Mutating a minibinder against a YafO family toxin

The target is a YafO family toxin from a type II toxin-antitoxin system of Actinobacillus porcinus, possibly just one domain of it. None of these binders has been made or tested, so every structure and outcome is a computed prediction.

Target sequence: MQLVSIKAPLAHFPGIDKIAVGIAIYQEFKLYPDFLGHAGAFERNKLATQSNLFKFHIALLEADFNAKSWKSNANQGDKRTSDNFVLYVQHYWHENFYQILDILTPEAHSRIDILLPQYIEQAEQFHSLRLMELQALTNFSVEHQLAKQLMLTK

Starting design, 64 residues: MTIEDAKRRLRELLAEGVSPEEALKRVKAEVVEADARGLITDDNGRPLDNYGAAMRKALLEAAQ

Predicted complex (target, then binder):
């Protein structure tokens, strides 16, 4: 079962629980909730790749959902693009554990390369956690009460 | 299992002709199993704190 935690500073981001459940749905079933778009890695950055750092494009505001890329690709989640990213990491040892590191908005494409070193450092902190420490985090999964609702709006 | 035990296991697999990628995958699985049983230690048999980063670094370097 895929388990997603949230880095502590983000606990107050509006809808962060929904985003965490959305990532768990994607990792479990390869289904895109309507607010998640293109899933990607940082293949041109060796350190980010080694750190298992990933991103989703995400719709956060009504304008994002109304964008042509989002509306035209309602059934093709991987083709939906935006200028907002969810930054997350997959644990190196316990590959069913993930953590949201940041929501990068606005202007994610222009800002990401300068910020990658700090995301890599945060990813490496996550890799240092042992199984019991990972299990002690607040983890979201497809068993969360929101998951049924989010899969219906895919 | 110590960090040196894991590195020795990796070198054994490489010497048997296992690719670096496959050898890392197998040793990673052995480390995960050993951790689940509480068997990751320093050289004195004491639990190794924060082994994840040090073990990962040691294995990636040894596979080069």
């Amino acid at each position: 079962m895929q388990l997603v935690s949230i880095k502590a500073p983000l606990a107050h981001f509006p809808g962060i629980d929904k985003i965490a459940v959305g990532i768990a749905i994607y990792q479990e079933f390869k289904l895109y909730p309507d607010f998640l778009g293109h899933a990607g890695a940082f293949e041109r950055n060796k350190l980010a790749t080694q750190s298992n750092l990933f991103k989703f494009h995400i719709a956060l505001l009504e304008a994002d959902f109304n964008a042509k890329s989002w509306k035209s690709n309602a059934n093709q989640g991987d083709k939906r693009t935006s200028d907002n990213f969810v930054l997350y990491v997959q644990h190196y040892w316990h590959e069913n554990f993930y953590q949201i590191l940041d929501i990068l908005t606005p202007e994610a494409h222009s800002r990401i390369d300068i910020l990658l070193p700090q995301y890599i450092e945060q990813a490496e902190q996550f890799h240092s956690l042992r199984l019991m420490e990972l299990q002690a985090l607040t983890n979201f999964s497809v068993e969360h009460q929101l998951a049924k609702q989010l899969m219906l709006t895919k | 299992m110590t960090i040196e035990d894991a590195k020795r296991r990796l070198r054994e697999l490489l010497a048997e002709g296992v690719s670096p990628e496959e050898a890392l995958k197998r040793v990673k699985a052995e480390v995960v199993e050993a951790d689940a049983r509480g068997l990751i230690t320093d050289d004195n048999g004491r639990p190794l704190d924060n082994y994840g980063a040090a073990m990962r670094k040691a294995l990636l370097e040894a596979a080069q």

The starting binder rests two helices and a loop against the target's W93. Binder residues V31, V32, M55 and L59 surround that tryptophan, and G52 hydrogen bonds to it through its own backbone. Nearby, the binder's K28, D35 and R56 form salt bridges with the target's E95, R130 and E124, respectively. Each trial mutates the best design so far, called the parent.

Trial 1. N44D/M55E changes a loop asparagine with no steady target contact and a helix 3 methionine lying against target W93. The result is a poorer predicted binder and is dropped. It has no reliable pose, perhaps because a charge suits the tryptophan's surroundings badly, though N44D could contribute.

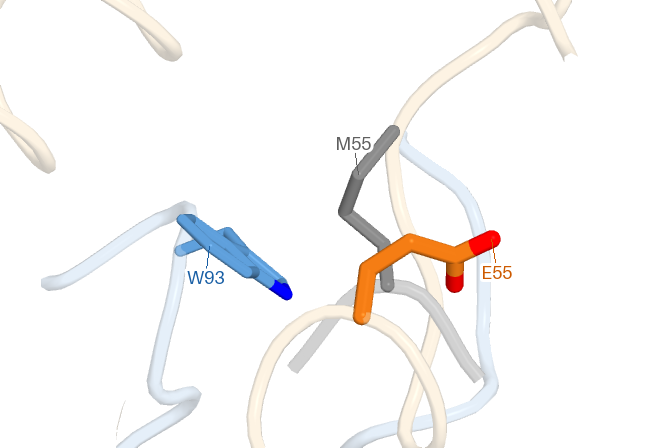
M55E beside target W93, with the old side chain in gray, the new one in orange and the target residue in blue. In every panel, a dashed line is a polar contact in that particular model; the text follows the consensus of the predictions, so the two can differ.

Trial 2. K57R swaps a helix 3 lysine that makes no lasting contact with the target. Predicted binding is about the same, so the parent stays. The arginine keeps the positive charge and likewise finds no steady partner.

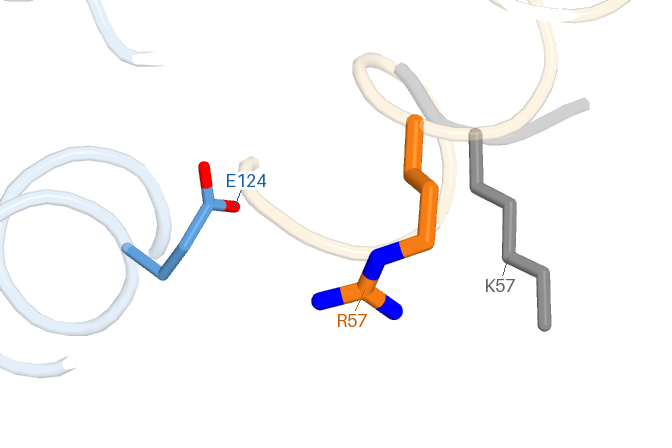
K57R, shown with target E124.

Trial 3. V31E replaces a helix 2 valine that touches target W93. This makes a poorer predicted binder, with no dependable pose, and the valine stays. Burying a carboxylate against the indole ring probably costs too much lost hydration.

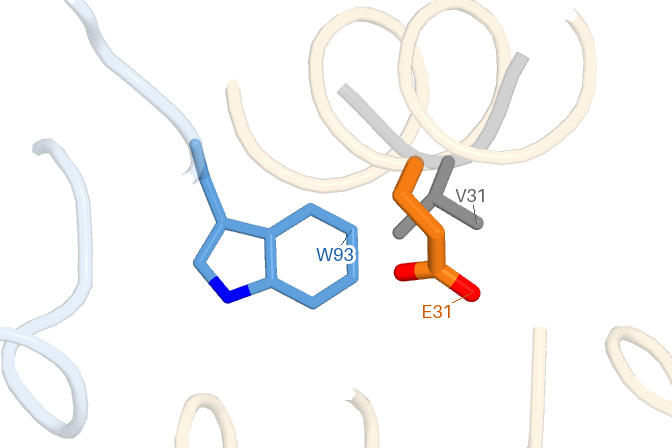
V31E beside target W93.

Trial 4. K28N/R56F alters helices 2 and 3. Both old residues touch target Y92 and W93, with K28 bridging to target E95 and R56 to target E124. The variant is a poorer predicted binder and is set aside. It cannot be placed with confidence, plausibly because neither replacement can form a salt bridge.

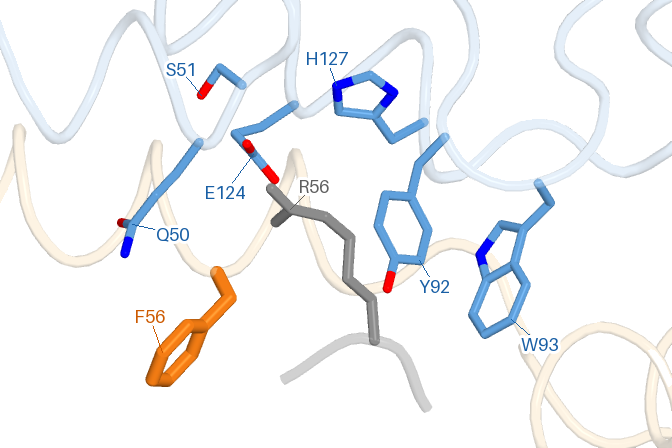
R56F laid onto the earlier design's pose, with target residues including Y92, W93 and E124.

Trial 5. L48E/Y51F changes two loop residues: L48 grazes target R130, and Y51 rests against it. The pair gives a better predicted binder and becomes the parent. E48 still only brushes the arginine, while F51 touches both it and target W93, and binder D35 gains a hydrogen bond to target H94. Losing the hydroxyl may help the ring settle beside the tryptophan, and the added negative charge may suit the arginine, but the effects cannot be separated.

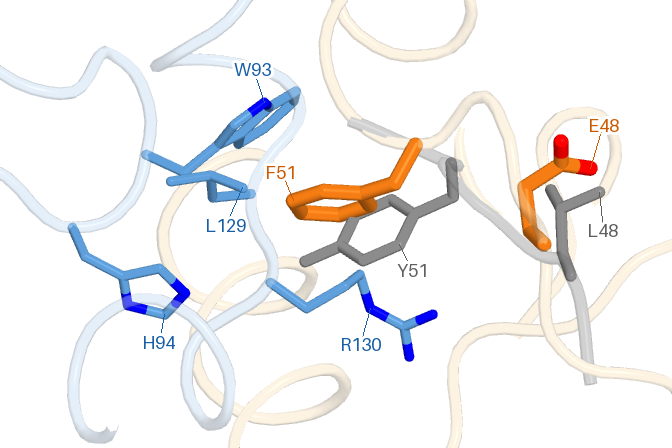
Y51F and L48E with target W93, H94, L129 and R130.

Trial 6. A53P/K57R replaces an alanine at the start of helix 3, which skims target S128, and the lysine with no steady contact. Out comes a much better predicted binder, and both mutations carry forward. P53 sits against target H127 and S128, R57 remains unengaged, and binder R56 loses its hydrogen bond to the backbone of target Q50. Since K57R alone made little difference earlier, the proline probably drives the gain, perhaps by stiffening the helix's first turn.

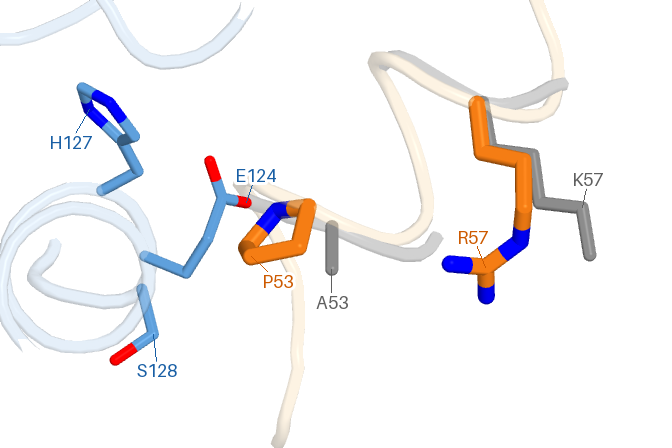
A53P and K57R with target E124, H127 and S128.

Trial 7. L39W/L60V enlarges a loop leucine with no steady target contact and shortens a helix 3 leucine that brushes target Y92. The design is a poorer predicted binder and is discarded. Neither new residue engages the target, and binder I40 loses a backbone hydrogen bond to target R130. Tryptophan may disturb the loop, or valine may weaken the helix.

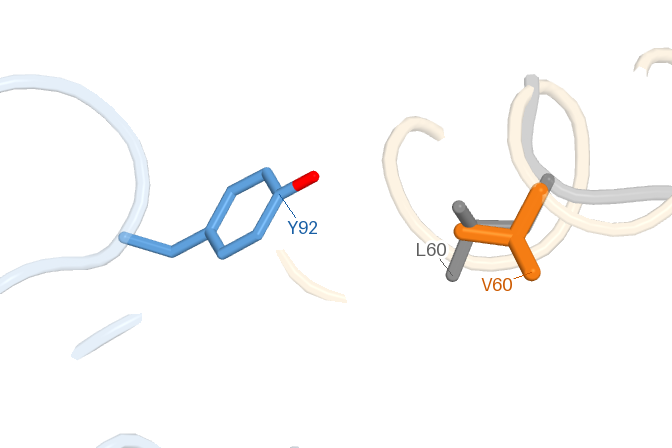
L60V, shown with target Y92.

Trial 8. V31F/R56D changes the valine against target W93 and the arginine that touches target Y92 and pairs with target E124. A much poorer predicted binder results, and the parent stands. No convincing pose emerges. Aspartate could repel the glutamate, and phenylalanine could crowd the tryptophan.

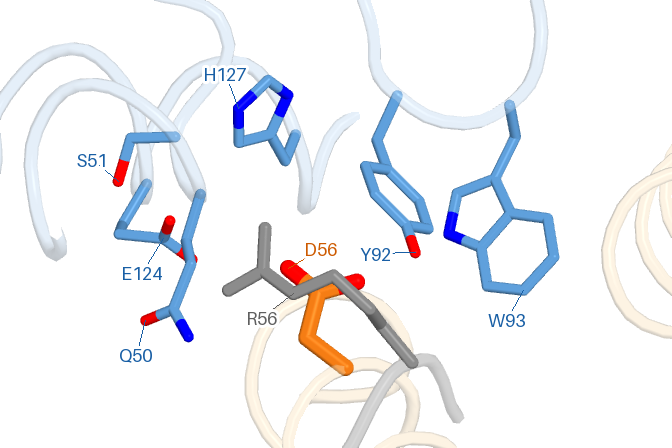
R56D with target residues including Y92, W93 and E124.

Trial 9. R56M changes only that arginine, the partner of target Y92 and E124. It is a much poorer predicted binder and is not kept. Methionine touches target Y92 and W93, but the salt bridge is gone and binder K28 no longer leans on Y92. Nonpolar contact apparently cannot replace the charge pair.

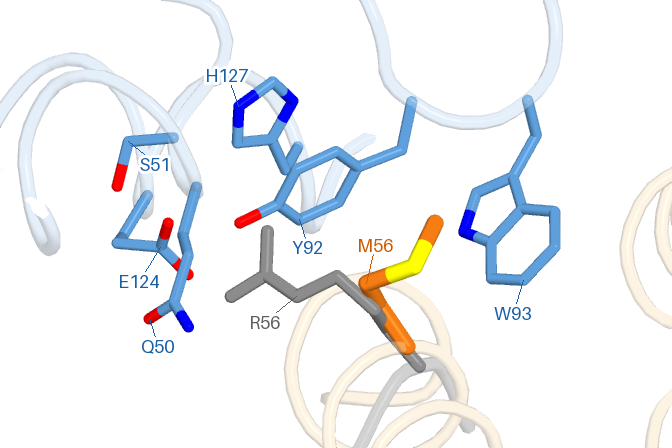
R56M among target Q50, S51, Y92, W93, E124 and H127.

Trial 10. K28I replaces the helix 2 lysine that lies along target Y92 and W93, hydrogen bonds to the Y92 backbone and pairs with target E95. The mutant is a much poorer predicted binder, so the lysine remains. Its placement is uncertain, probably because a short, branched, uncharged side chain can supply neither polar interaction.

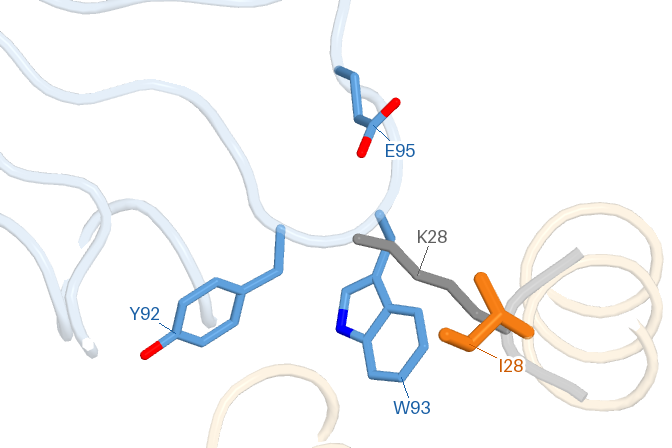
K28I with target Y92, W93 and E95.

Trial 11. G52R adds a long side chain to the loop glycine whose backbone bonds to target W93. This yields a much poorer predicted binder, which is dropped. The arginine reaches target W93, S128 and R130, but the backbone bond disappears, the binder shifts, and its V32 and D35 lose target H94. There seems to be too little room for the side chain.

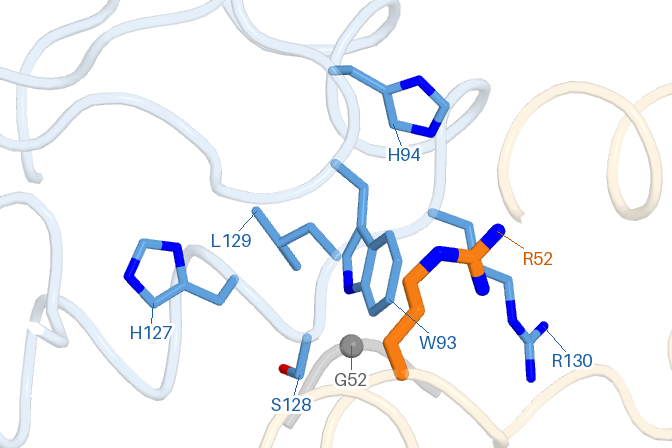
G52R with target residues including W93, H94, S128 and R130.

Trial 12. M55L/R56L puts leucines in place of helix 3 neighbors, the first touching target W93 and the second target Y92 and E124. The pair makes a much poorer predicted binder, without a trustworthy pose, and is rejected. Losing the salt bridge may be explanation enough, as with R56M, so the effect of M55L is unknown.

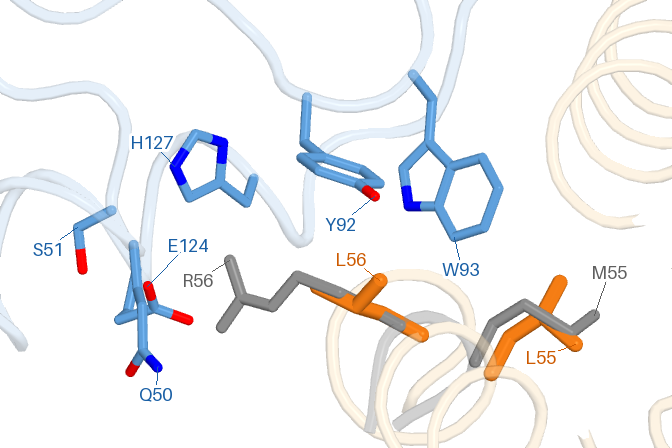
R56L and M55L with target residues including Y92, W93 and E124.

Trial 13. G52I puts a branched, nonpolar residue at the glycine that bonds to target W93. The variant is a much poorer predicted binder, and glycine stays. Isoleucine touches target W93, S128 and R130, but the backbone bond is lost and binder F51 comes off W93 and R130. With charged and nonpolar replacements both faring badly, the position probably needs glycine's small size or backbone freedom.

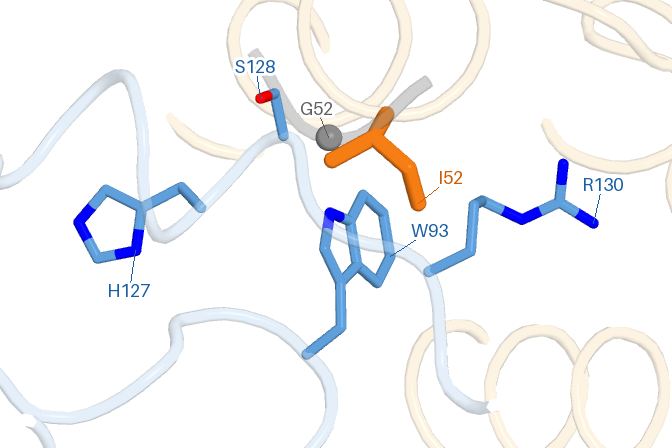
G52I with target W93, H127, S128 and R130.

Trial 14. N50A trims a loop asparagine that grazes target S128. The result is a better predicted binder and the new parent. Alanine itself only skims target W93 and R130, but the binder resettles. Its D49 now pairs with target R130 and its F51 reaches target H91 and H127, while its D35 lets go of target H94. The benefit looks indirect, with the smaller residue perhaps letting its neighbors fit more closely.

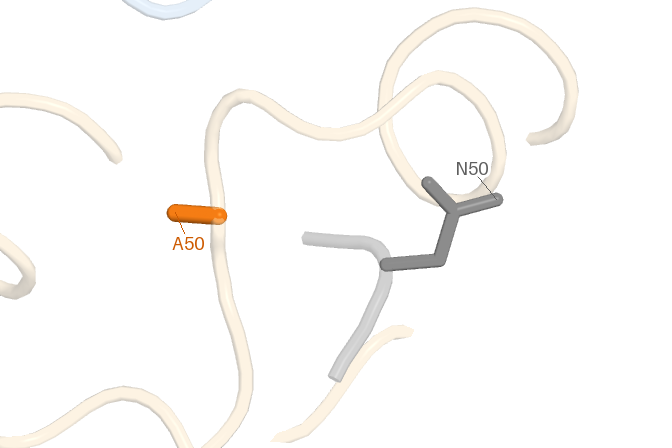
N50A with the old binder laid onto the new pose and no target residue near enough to draw.

Trial 15. V31S/L59Y changes two residues that meet target W93, from helices 2 and 3. This is a much poorer predicted binder and goes no further. No reliable pose is found. Serine may leave the tryptophan partly uncovered, while tyrosine may crowd it.

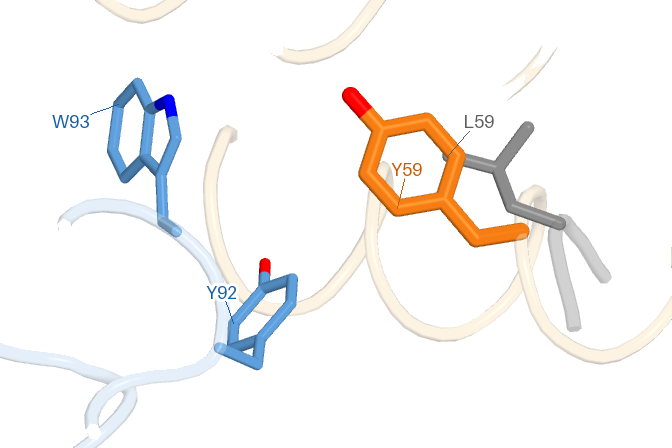
L59Y beside target Y92 and W93.

Trial 16. A50Y/R56N replaces the loop alanine that skims target W93 and R130, and the arginine that now contacts target Q50, Y92 and E124. The parent stays, as the variant is a much poorer predicted binder with no clear placement. Asparagine cannot keep the salt bridge, and tyrosine may undo the loop's closer fit.

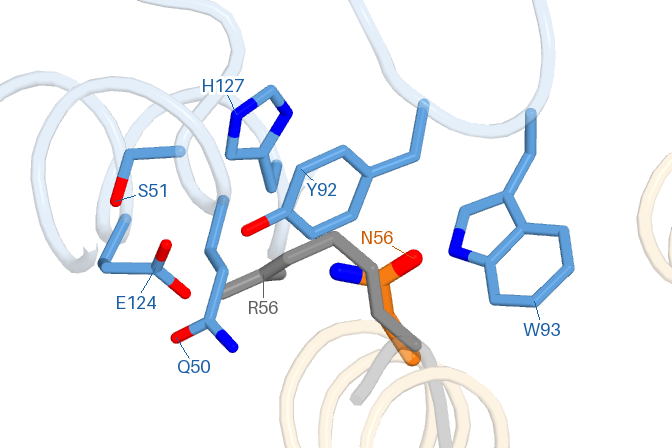
R56N with target residues including Q50, Y92 and E124.

Trial 17. F51Q/L59F changes the loop phenylalanine nestled among target H91, W93 and H127 through R130, plus the leucine against target W93. Together they make a much poorer predicted binder, and neither is kept. The pose is uncertain. Glutamine probably fills the ring's place badly, though extra bulk at binder position 59 could also hurt.

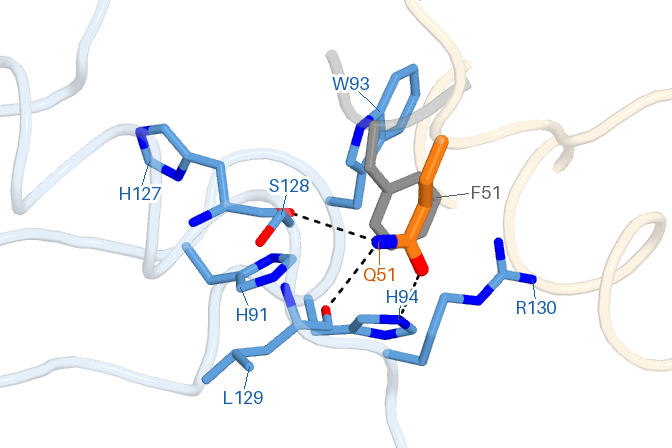
F51Q with target residues including H91, W93, H127 and R130.

Trial 18. P53L replaces the proline opening helix 3, which now only brushes target E124. Leucine gives a much poorer predicted binder, so proline is retained. The new residue makes the same faint contact. Binder D35 regains target H94, but binder D49 loses target R130 and binder F51 loses target H91 and H127. This suggests that proline matters mainly by shaping the adjoining loop.

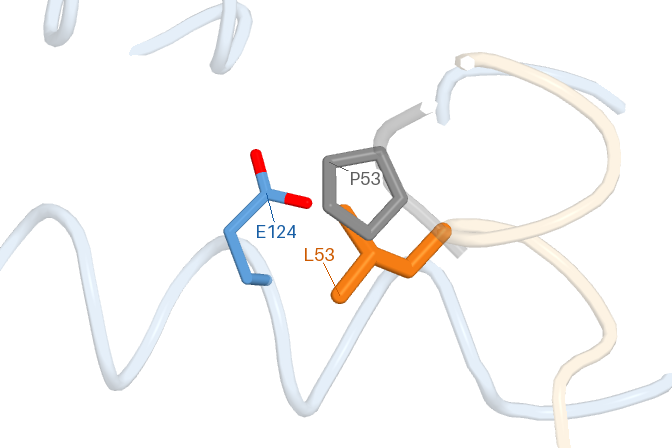
P53L, shown with target E124.

The best design comes from trial 14 and carries L48E/N50A/Y51F/A53P/K57R. It is a much better predicted binder than the start, with a confidently modelled interface.

Final sequence: MTIEDAKRRLRELLAEGVSPEEALKRVKAEVVEADARGLITDDNGRPEDAFGPAMRRALLEAAQ

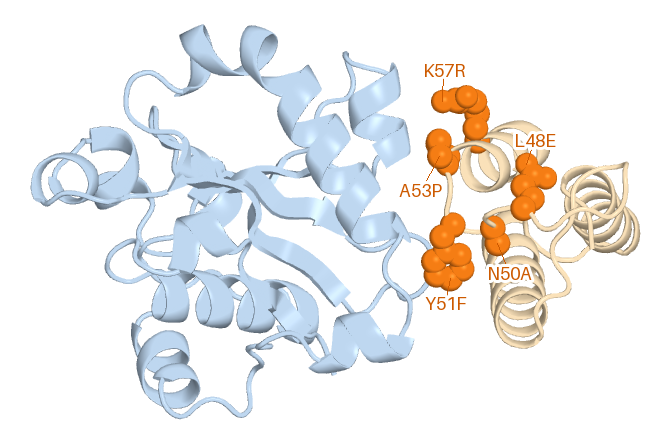
The final complex, with the target in pale blue, the binder in pale orange and side chains that differ from the start as orange spheres.

Against this target, the predictions favor a nonpolar cradle for W93, built from the binder's V31, V32, M55 and L59, with its aromatic F51 reaching toward target H91 and H127 through R130. Around that core they favor matched charges: binder K28 with target E95, binder R56 with target E124, and binder D35 and D49 with target R130. The binder's loop and the start of helix 3 do best with a small A50, glycine at 52 and proline at 53.

The predictions argue against putting a charge at binder position 31, removing the positive charge at 28 or 56, adding bulk at 52 or giving up P53. Aromatics at binder position 59 also look unpromising, although they appear only alongside other mutations.